Biochemist: The target is the Actinomycetes UPF0102 protein ET996_03845, or possibly one domain of it: MCARRWQMTHGVSDRRETGVSGEDIAAVHLARRGWLIVARNWRCRSGEIDIIARDPDGVLVVVEVKTRRGLGFGDPLESLTYAKVRRLKGLAMEWVRSQEDAVGPVRLDAIGVLLDADAAPRLRHVRNLEQP

The starting design is a 65-residue minibinder: MSLEEFLRSLINLFKLALFFLLDFAKELEEEGGASEKGEEQKERFLEQVIFLFIEKIIKFIKENQ

In silico complex, binder last:
Amino acid sequence: MCARRWQMTHGVSDRRETGVSGEDIAAVHLARRGWLIVARNWRCRSGEIDIIARDPDGVLVVVEVKTRRGLGFGDPLESLTYAKVRRLKGLAMEWVRSQEDAVGPVRLDAIGVLLDADAAPRLRHVRNLEQP
Amino acid sequence: MSLEEFLRSLINLFKLALFFLLDFAKELEEEGGASEKGEEQKERFLEQVIFLFIEKIIKFIKENQ
Repeated sequence: MCARRWQMTHGVSDRRETGVSGEDIAAVHLARRGWLIVARNWRCRSGEIDIIARDPDGVLVVVEVKTRRGLGFGDPLESLTYAKVRRLKGLAMEWVRSQEDAVGPVRLDAIGVLLDADAAPRLRHVRNLEQP
Repeated sequence: MSLEEFLRSLINLFKLALFFLLDFAKELEEEGGASEKGEEQKERFLEQVIFLFIEKIIKFIKENQ
């Protein structure tokens, strides 16, 4: 299921949001929804994973966060291509191999964060980038 | 990062957590008041926010040794 509807983070950033990152907004959003953050900014030779978390059902999820700032810019998640999703899958598999215990299957999600200087940040969470 | 940038980052994370906490309380009120499950969810959220604060502090310390 794909959640394409934007959610406003009412009152999060009034107009002078400096220092608030899209990753912080995404992490707090997930925590508010009952997710457990496992790791952030995990690095390997091939790249970096923004967020690794367990959803409320215990499913392990690799989350790519895309942040866009400014008026009139499009959906931050429009830049997610097949190639980017495949690369993210590779990074997820590298993280799985680095774990001492088997962690089971991993789902790939993306969160788009739109930071607007004149409005509260907006967030869209797309689940299961590999499609059911 | 400078001390000013760090403090501003912490304040912004606090504001973010506060607004989500208020949203959480509003949702619990609509469900007919506090329940044991709702209180556990609030506690888990607060624990996650504290973890995020700690990560920011550790990162600042390591960057400014």

Where do they meet?

Structural biologist: Mainly along a target helix bearing Ile25, Ala27, Val28 and Ala31, a hydrophobic patch flanked by Asp24 and Arg32. Binder helix 1 also reaches the target loop around Val20, and helix 2 meets the strand bearing Leu36 and Ile37. All structures and outcomes here are computed, without experimental support.

Biochemist: The starting design is our incumbent, the one to beat. Does the binder mutation p.Arg8Lys enhance predicted affinity?

Structural biologist: No, it is comparable, and the incumbent stays. Arg8 in helix 1 rests against target Thr18, whereas lysine finds no lasting partner. That contact appears dispensable, at least with the positive charge preserved.

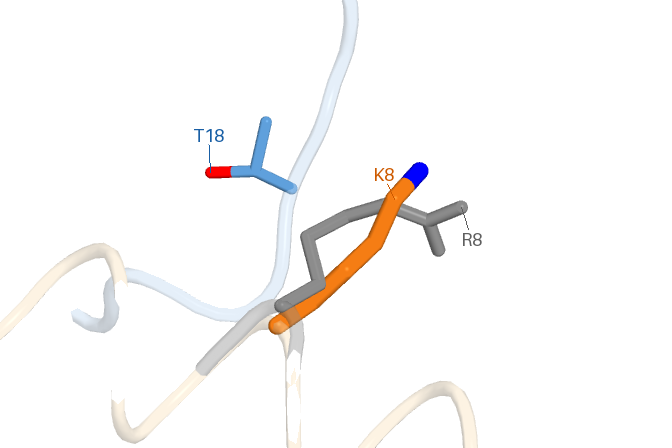
The p.Arg8Lys site, with the old side chain gray, the new one orange and target Thr18 blue. Here and below, any dashes link polar atoms that lie close in one sampled model; the text goes by what most predictions agree on, which may be fewer bonds.

Biochemist: True or false: p.Leu16Glu + p.Gln48Tyr would outperform the incumbent.

Structural biologist: False, it is predicted to do far worse. Binder Leu16 covers target Ile25 and Val28, while Gln48 lies against target Ala31 and Leu36 and hydrogen-bonds to the Ile37 backbone. The variant cannot be placed reliably. Burying a charge or losing that bond could each be responsible.

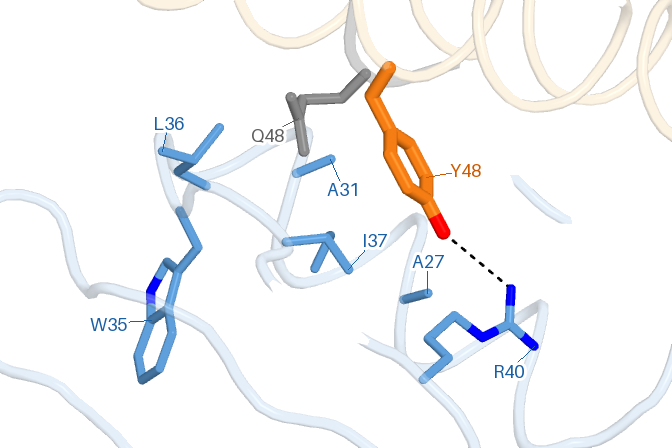
The p.Gln48Tyr site, with target Ala31, Leu36 and Ile37.

Biochemist: Is p.Phe20Trp + p.Phe45Met likely to harm binding?

Structural biologist: Yes, the predicted harm is large. Phe20 in helix 1 contacts target Val28, His29 and Arg32, and Phe45 in helix 2 meets Val28, Ala31 and Arg32. No dependable arrangement emerges for the variant. A bulkier ring and a flexible chain may fit this shared patch poorly, though their effects cannot be separated.

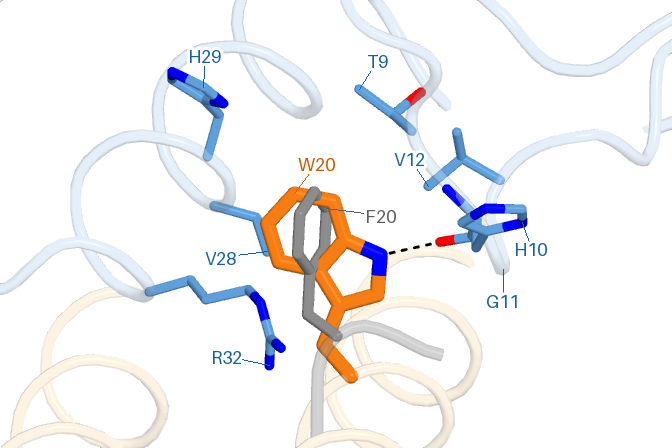
The p.Phe20Trp site, with target Val28, His29 and Arg32.

Biochemist: Does p.Leu16Met + p.Glu27His show enhanced affinity?

Structural biologist: No, predicted affinity is diminished, and the binder's placement is uncertain. Methionine stays hydrophobic but lacks the branched shape Leu16 presents to target Ile25 and Val28. Histidine cannot reproduce binder Glu27's salt bridge with target Arg32. Either might matter.

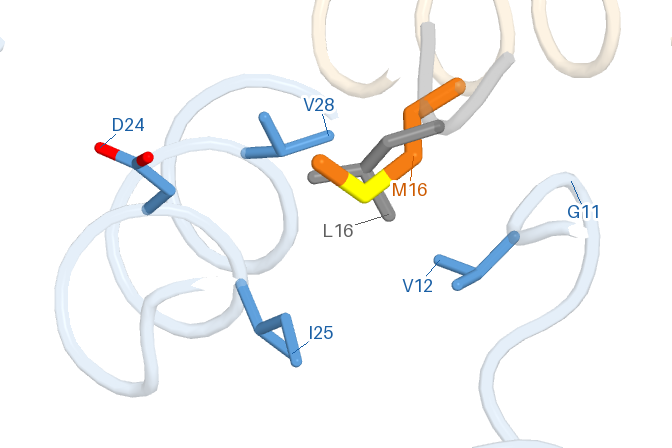
The p.Leu16Met site, with target Asp24, Ile25 and Val28.

Biochemist: True or false: p.Ser9Tyr + p.Asp23Tyr would beat the incumbent.

Structural biologist: False, it falls far behind in the prediction. In helix 1, Ser9 only grazes target Gly19, while Asp23 forms a salt bridge with target Arg32. Without a trustworthy complex, I can only suspect the lost charge or the bulk of the new rings.

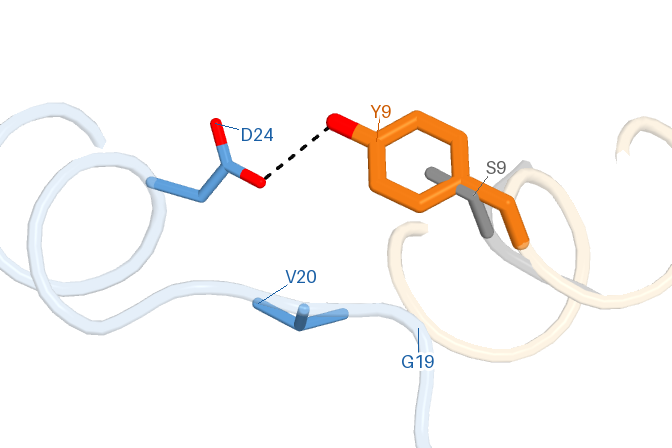
The p.Ser9Tyr site, with target Gly19, Val20 and Asp24.

Biochemist: Is p.Leu52Ala likely to be harmful?

Structural biologist: Yes, predicted binding suffers greatly. Leu52 in helix 2 sits against target Ala27, and shortening it alone leaves no convincing binding mode. Because Ala27 is so small, the binder probably has to supply the hydrophobic bulk that fills the space between them.

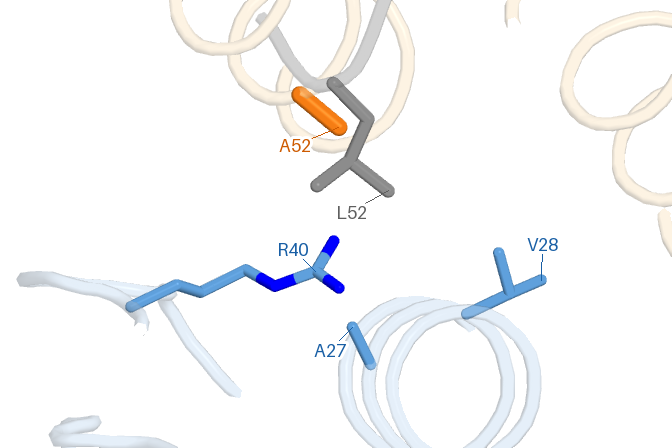
The p.Leu52Ala site, with target Ala27, Val28 and Arg40.

Biochemist: Does p.Leu52Glu + p.Glu55Asn improve affinity?

Structural biologist: No, expected affinity drops. Binder Leu52's nonpolar contact with target Ala27 is presumably a poor place for a carboxylate. Binder Glu55 only brushes target Arg40, but with the variant's position unresolved, I cannot exclude a contribution from that mutation.

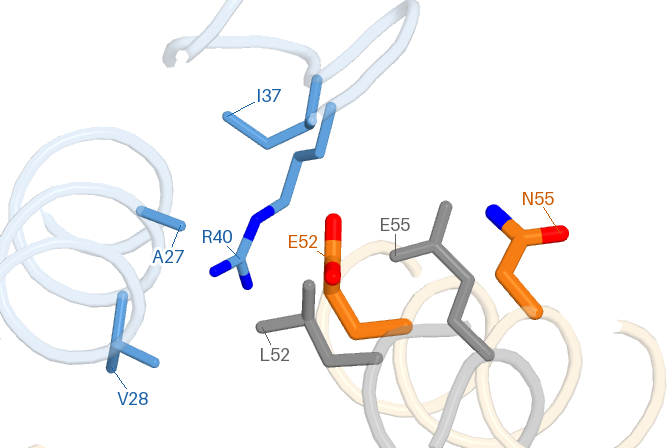
The p.Leu52Glu + p.Glu55Asn sites, with target Ala27, Val28, Ile37 and Arg40.

Biochemist: True or false: p.Leu13Glu + p.Phe20Met would bind better than the incumbent.

Structural biologist: False, it is predicted to bind much worse. Binder Leu13 lies at the fringe of target Val28, which binder Phe20 covers directly. The variant has no reliable fit, perhaps because it both brings charge near that hydrophobic patch and removes a broad ring from it.

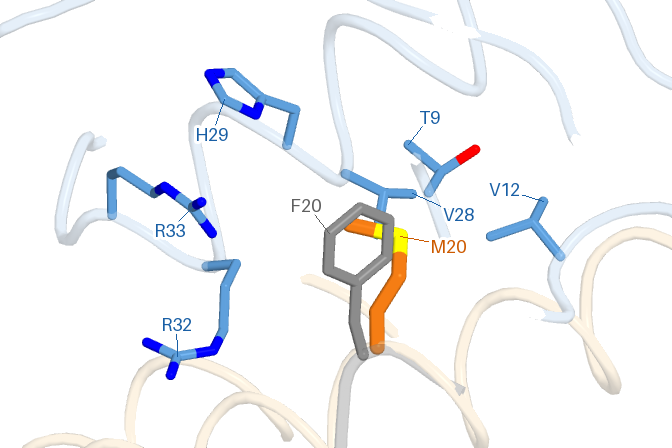
The p.Phe20Met site, overlaid on the earlier design's pose, with target Val28, His29 and Arg32.

Biochemist: Is p.Glu27Pro + p.Leu52Thr likely to hurt?

Structural biologist: Yes, severely, by the prediction. Proline removes the binder charge that pairs with target Arg32 and may distort helix 1. Threonine offers target Ala27 a shorter, more polar partner than leucine. These are inferences, since no credible complex emerges.

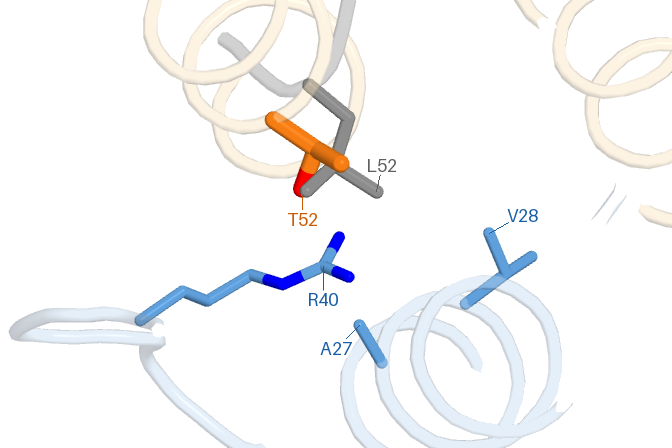
The p.Leu52Thr site, with target Ala27, Val28 and Arg40.

Biochemist: Does p.Phe24Arg + p.Glu27Tyr enhance affinity?

Structural biologist: No, modelled affinity is greatly diminished. Binder Phe24 leans on target Arg32, and binder Glu27 complements its charge. The new contacts are uncertain, but adding a positive charge while removing a negative one plausibly repels that arginine. The starting design remains the incumbent.

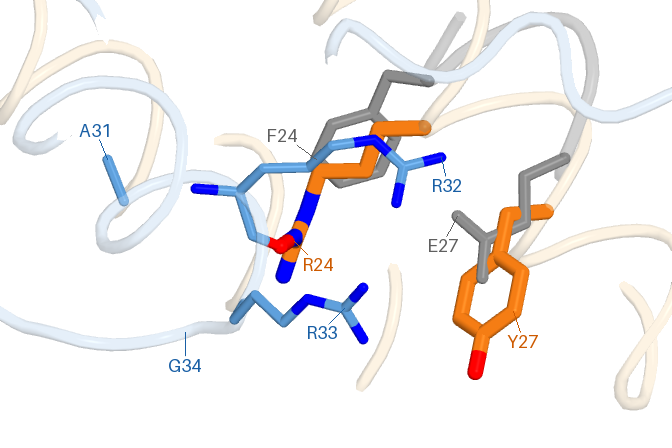
The p.Phe24Arg + p.Glu27Tyr sites, with target Ala31, Arg32 and Arg33.

Biochemist: True or false: p.Ile11Glu + p.Asp23Glu would outperform it.

Structural biologist: True, it is predicted to bind better, and both mutations carry forward. Binder position 11 has no persistent target contact before or after. Glu23 keeps the salt bridge to target Arg32, and binder Leu52 gains contact with target Ile37. Glutamate's longer reach, or its greater helix propensity than aspartate, might help, but neither mutation can be credited alone.

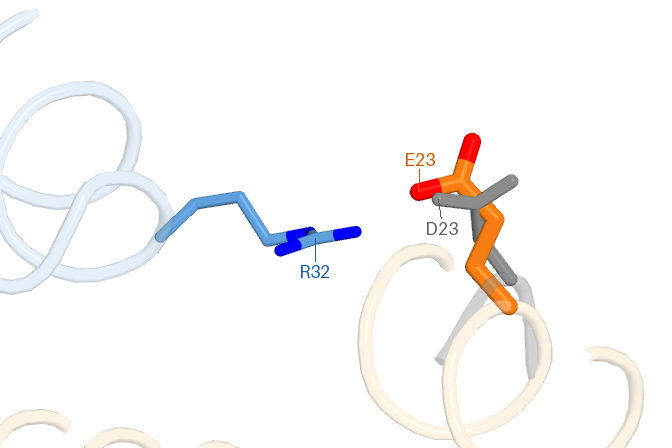
The p.Asp23Glu site, with target Arg32 and the old binder overlaid on the new pose.

Biochemist: On that new incumbent, is p.Ala17His + p.Gln48Glu likely to be harmful?

Structural biologist: Yes, a large loss is predicted. Binder Ala17 has no stable target partner, whereas Gln48 bonds to the target Ile37 backbone. Glutamate has a similar shape but lacks the amide's hydrogen-bond donor. That could explain why the variant finds no clear placement, although the added histidine may contribute.

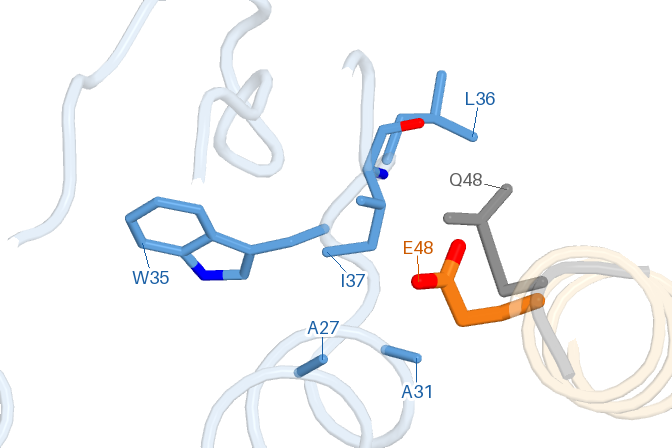
The p.Gln48Glu site, overlaid on the earlier design's pose, with target Ala31, Leu36 and Ile37.

Biochemist: Does p.Gln48Met alone enhance affinity?

Structural biologist: No, predicted affinity falls sharply, and the docking becomes unreliable. Methionine could in principle lie against target Ala31 and Leu36, but cannot donate a hydrogen bond to the Ile37 backbone. Together with the tyrosine and glutamate variants, this suggests the position needs glutamine's particular reach and polar tip.

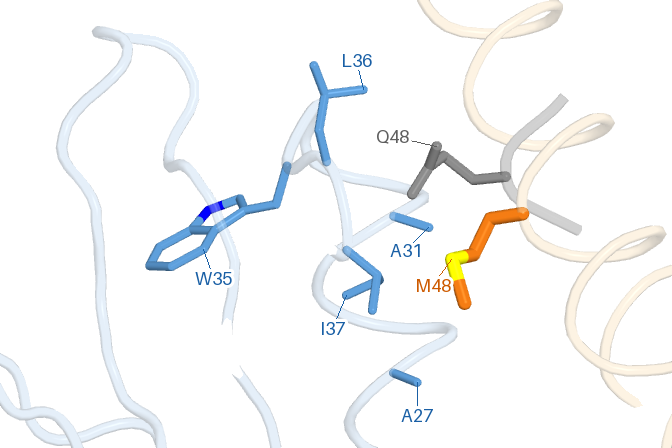
The p.Gln48Met site, with target Ala31, Leu36 and Ile37.

Biochemist: True or false: p.Asn12Gly would beat the incumbent.

Structural biologist: True, predicted binding improves, making this the incumbent. Asn12 in helix 1 lies against target Gly19 and Val20 going into this round. Glycine only skims Val20, the binder shifts, and its Leu52 loses contact with target Ile37. These lost contacts do not explain the gain, though removing the side chain may let the helix settle more comfortably beside the loop.

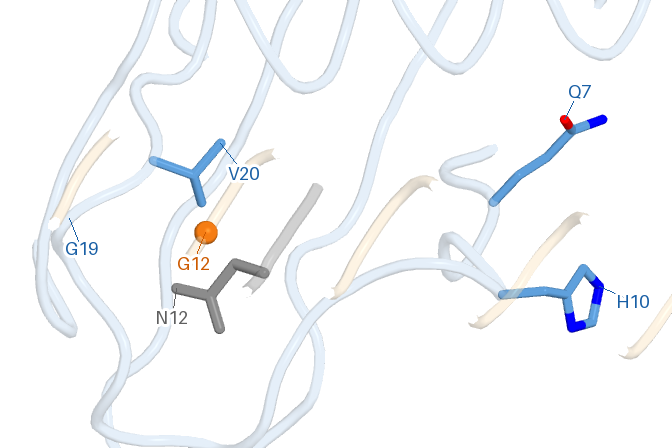
The p.Asn12Gly site, with target His10, Gly19 and Val20.

Biochemist: Is p.Phe20Leu + p.Phe24Met likely to harm binding?

Structural biologist: Yes, it is predicted to bind worse. Binder Phe20 now covers target Val28 and Arg32, while leucine meets His29 and Arg32. Met24 retains Phe24's contact with target Arg32, but binder Glu55 loses its contact with target Arg40. Uncovering Val28 may be part of the cost.

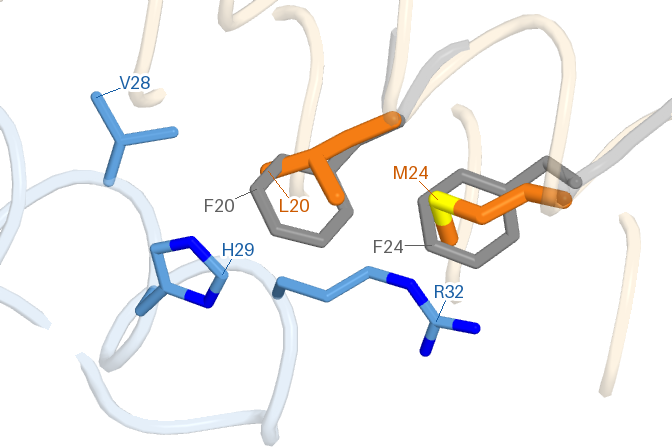
The p.Phe20Leu + p.Phe24Met sites, with target Val28, His29 and Arg32 and the old binder overlaid on the new pose.

Biochemist: Does p.Arg8Glu show enhanced affinity?

Structural biologist: No, computed affinity is diminished. Binder Arg8 now just brushes target Gly19, and glutamate grazes Thr18 and Gly19, so contacts explain little. Since lysine is tolerated in the starting design, charge may matter, perhaps through repulsion from target Glu17 in that loop.

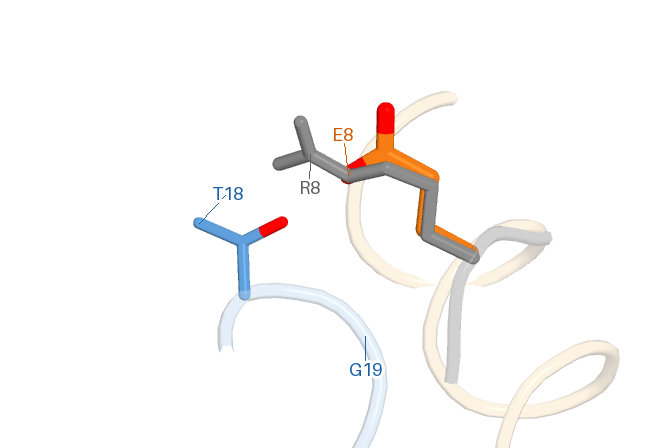
The p.Arg8Glu site, with target Thr18 and Gly19.

Biochemist: True or false: p.Phe20Leu by itself would outperform the incumbent.

Structural biologist: False, it is expected to underperform, and the incumbent stays. Leucine scarcely reaches target Val28 and Arg32, where phenylalanine sits snugly. On helix 2, Phe51 also loses target Ile37 and Glu55 loses target Arg40. The ring therefore seems to help seat both binder helices.

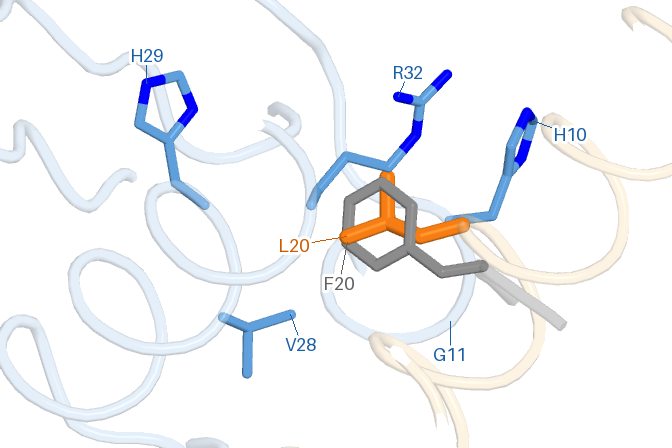
The p.Phe20Leu site, with target Val28, His29 and Arg32.

Biochemist: Is p.Phe51Tyr + p.Glu55Ile likely to be harmful?

Structural biologist: No, it is predicted to be beneficial, and both mutations are kept. In helix 2, Tyr51 preserves phenylalanine's contact with target Ile37 and adds a hydrogen bond to the Val38 backbone, presumably through its hydroxyl. Ile55 rests on target Arg40, as glutamate does, and may suit its aliphatic stem. Binder Leu52 regains target Ile37, although binder Lys56 comes near the like-charged Arg40. Each mutation's share is unknown.

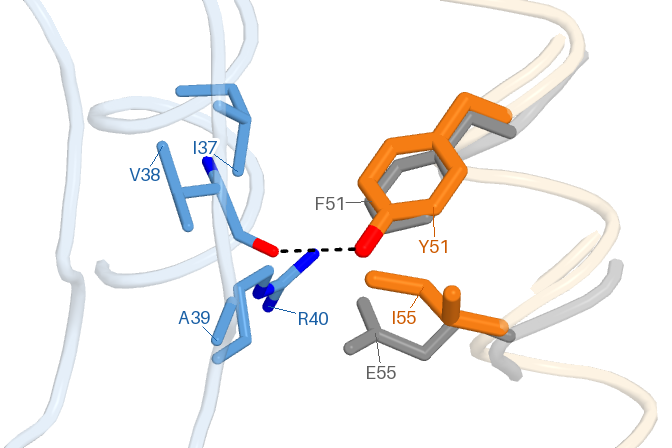
The p.Phe51Tyr + p.Glu55Ile sites, with target Ile37, Val38, Ala39 and Arg40.

Biochemist: Which design is best overall?

Structural biologist: The one carrying p.Ile11Glu + p.Asn12Gly + p.Asp23Glu + p.Phe51Tyr + p.Glu55Ile. Its interface is confidently modelled, and its predicted binding is far better than the starting design's: MSLEEFLRSLEGLFKLALFFLLEFAKELEEEGGASEKGEEQKERFLEQVIYLFIIKIIKFIKENQ

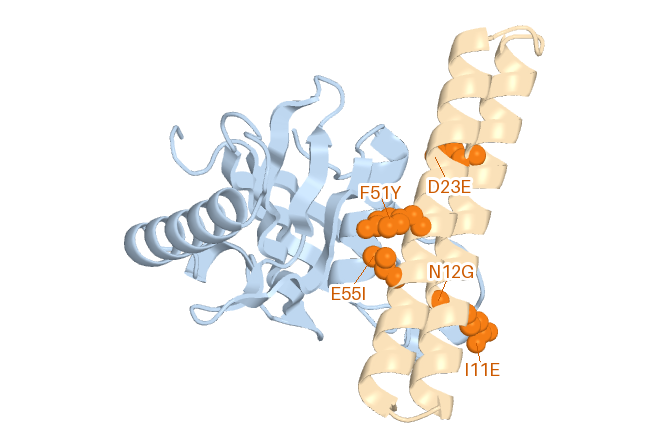
The whole final complex, with the target pale blue, the binder pale orange and side chains that differ from the start as orange spheres.

Biochemist: So what does this target want from a binder?

Structural biologist: The predictions favor hydrophobic cover for the target helix around Ala27 and Val28, supplied by binder Leu16, Phe20, Phe45 and Leu52. Single mutations support the ring at 20 and leucine's bulk at 52, while the evidence for the others comes from paired mutations. Target Arg32 is best met by binder Phe24 and acidic side chains at 23 and 27.

Along the target strand, they favor backbone hydrogen bonds, above all from binder Gln48, with Tyr51 and Ile55 helping as a pair. Beside the target loop, they favor glycine at binder position 12 and a positive residue over a negative one at 8. They argue against putting charge on the hydrophobic patch, shrinking its partners, removing the acids around target Arg32, or replacing binder Gln48.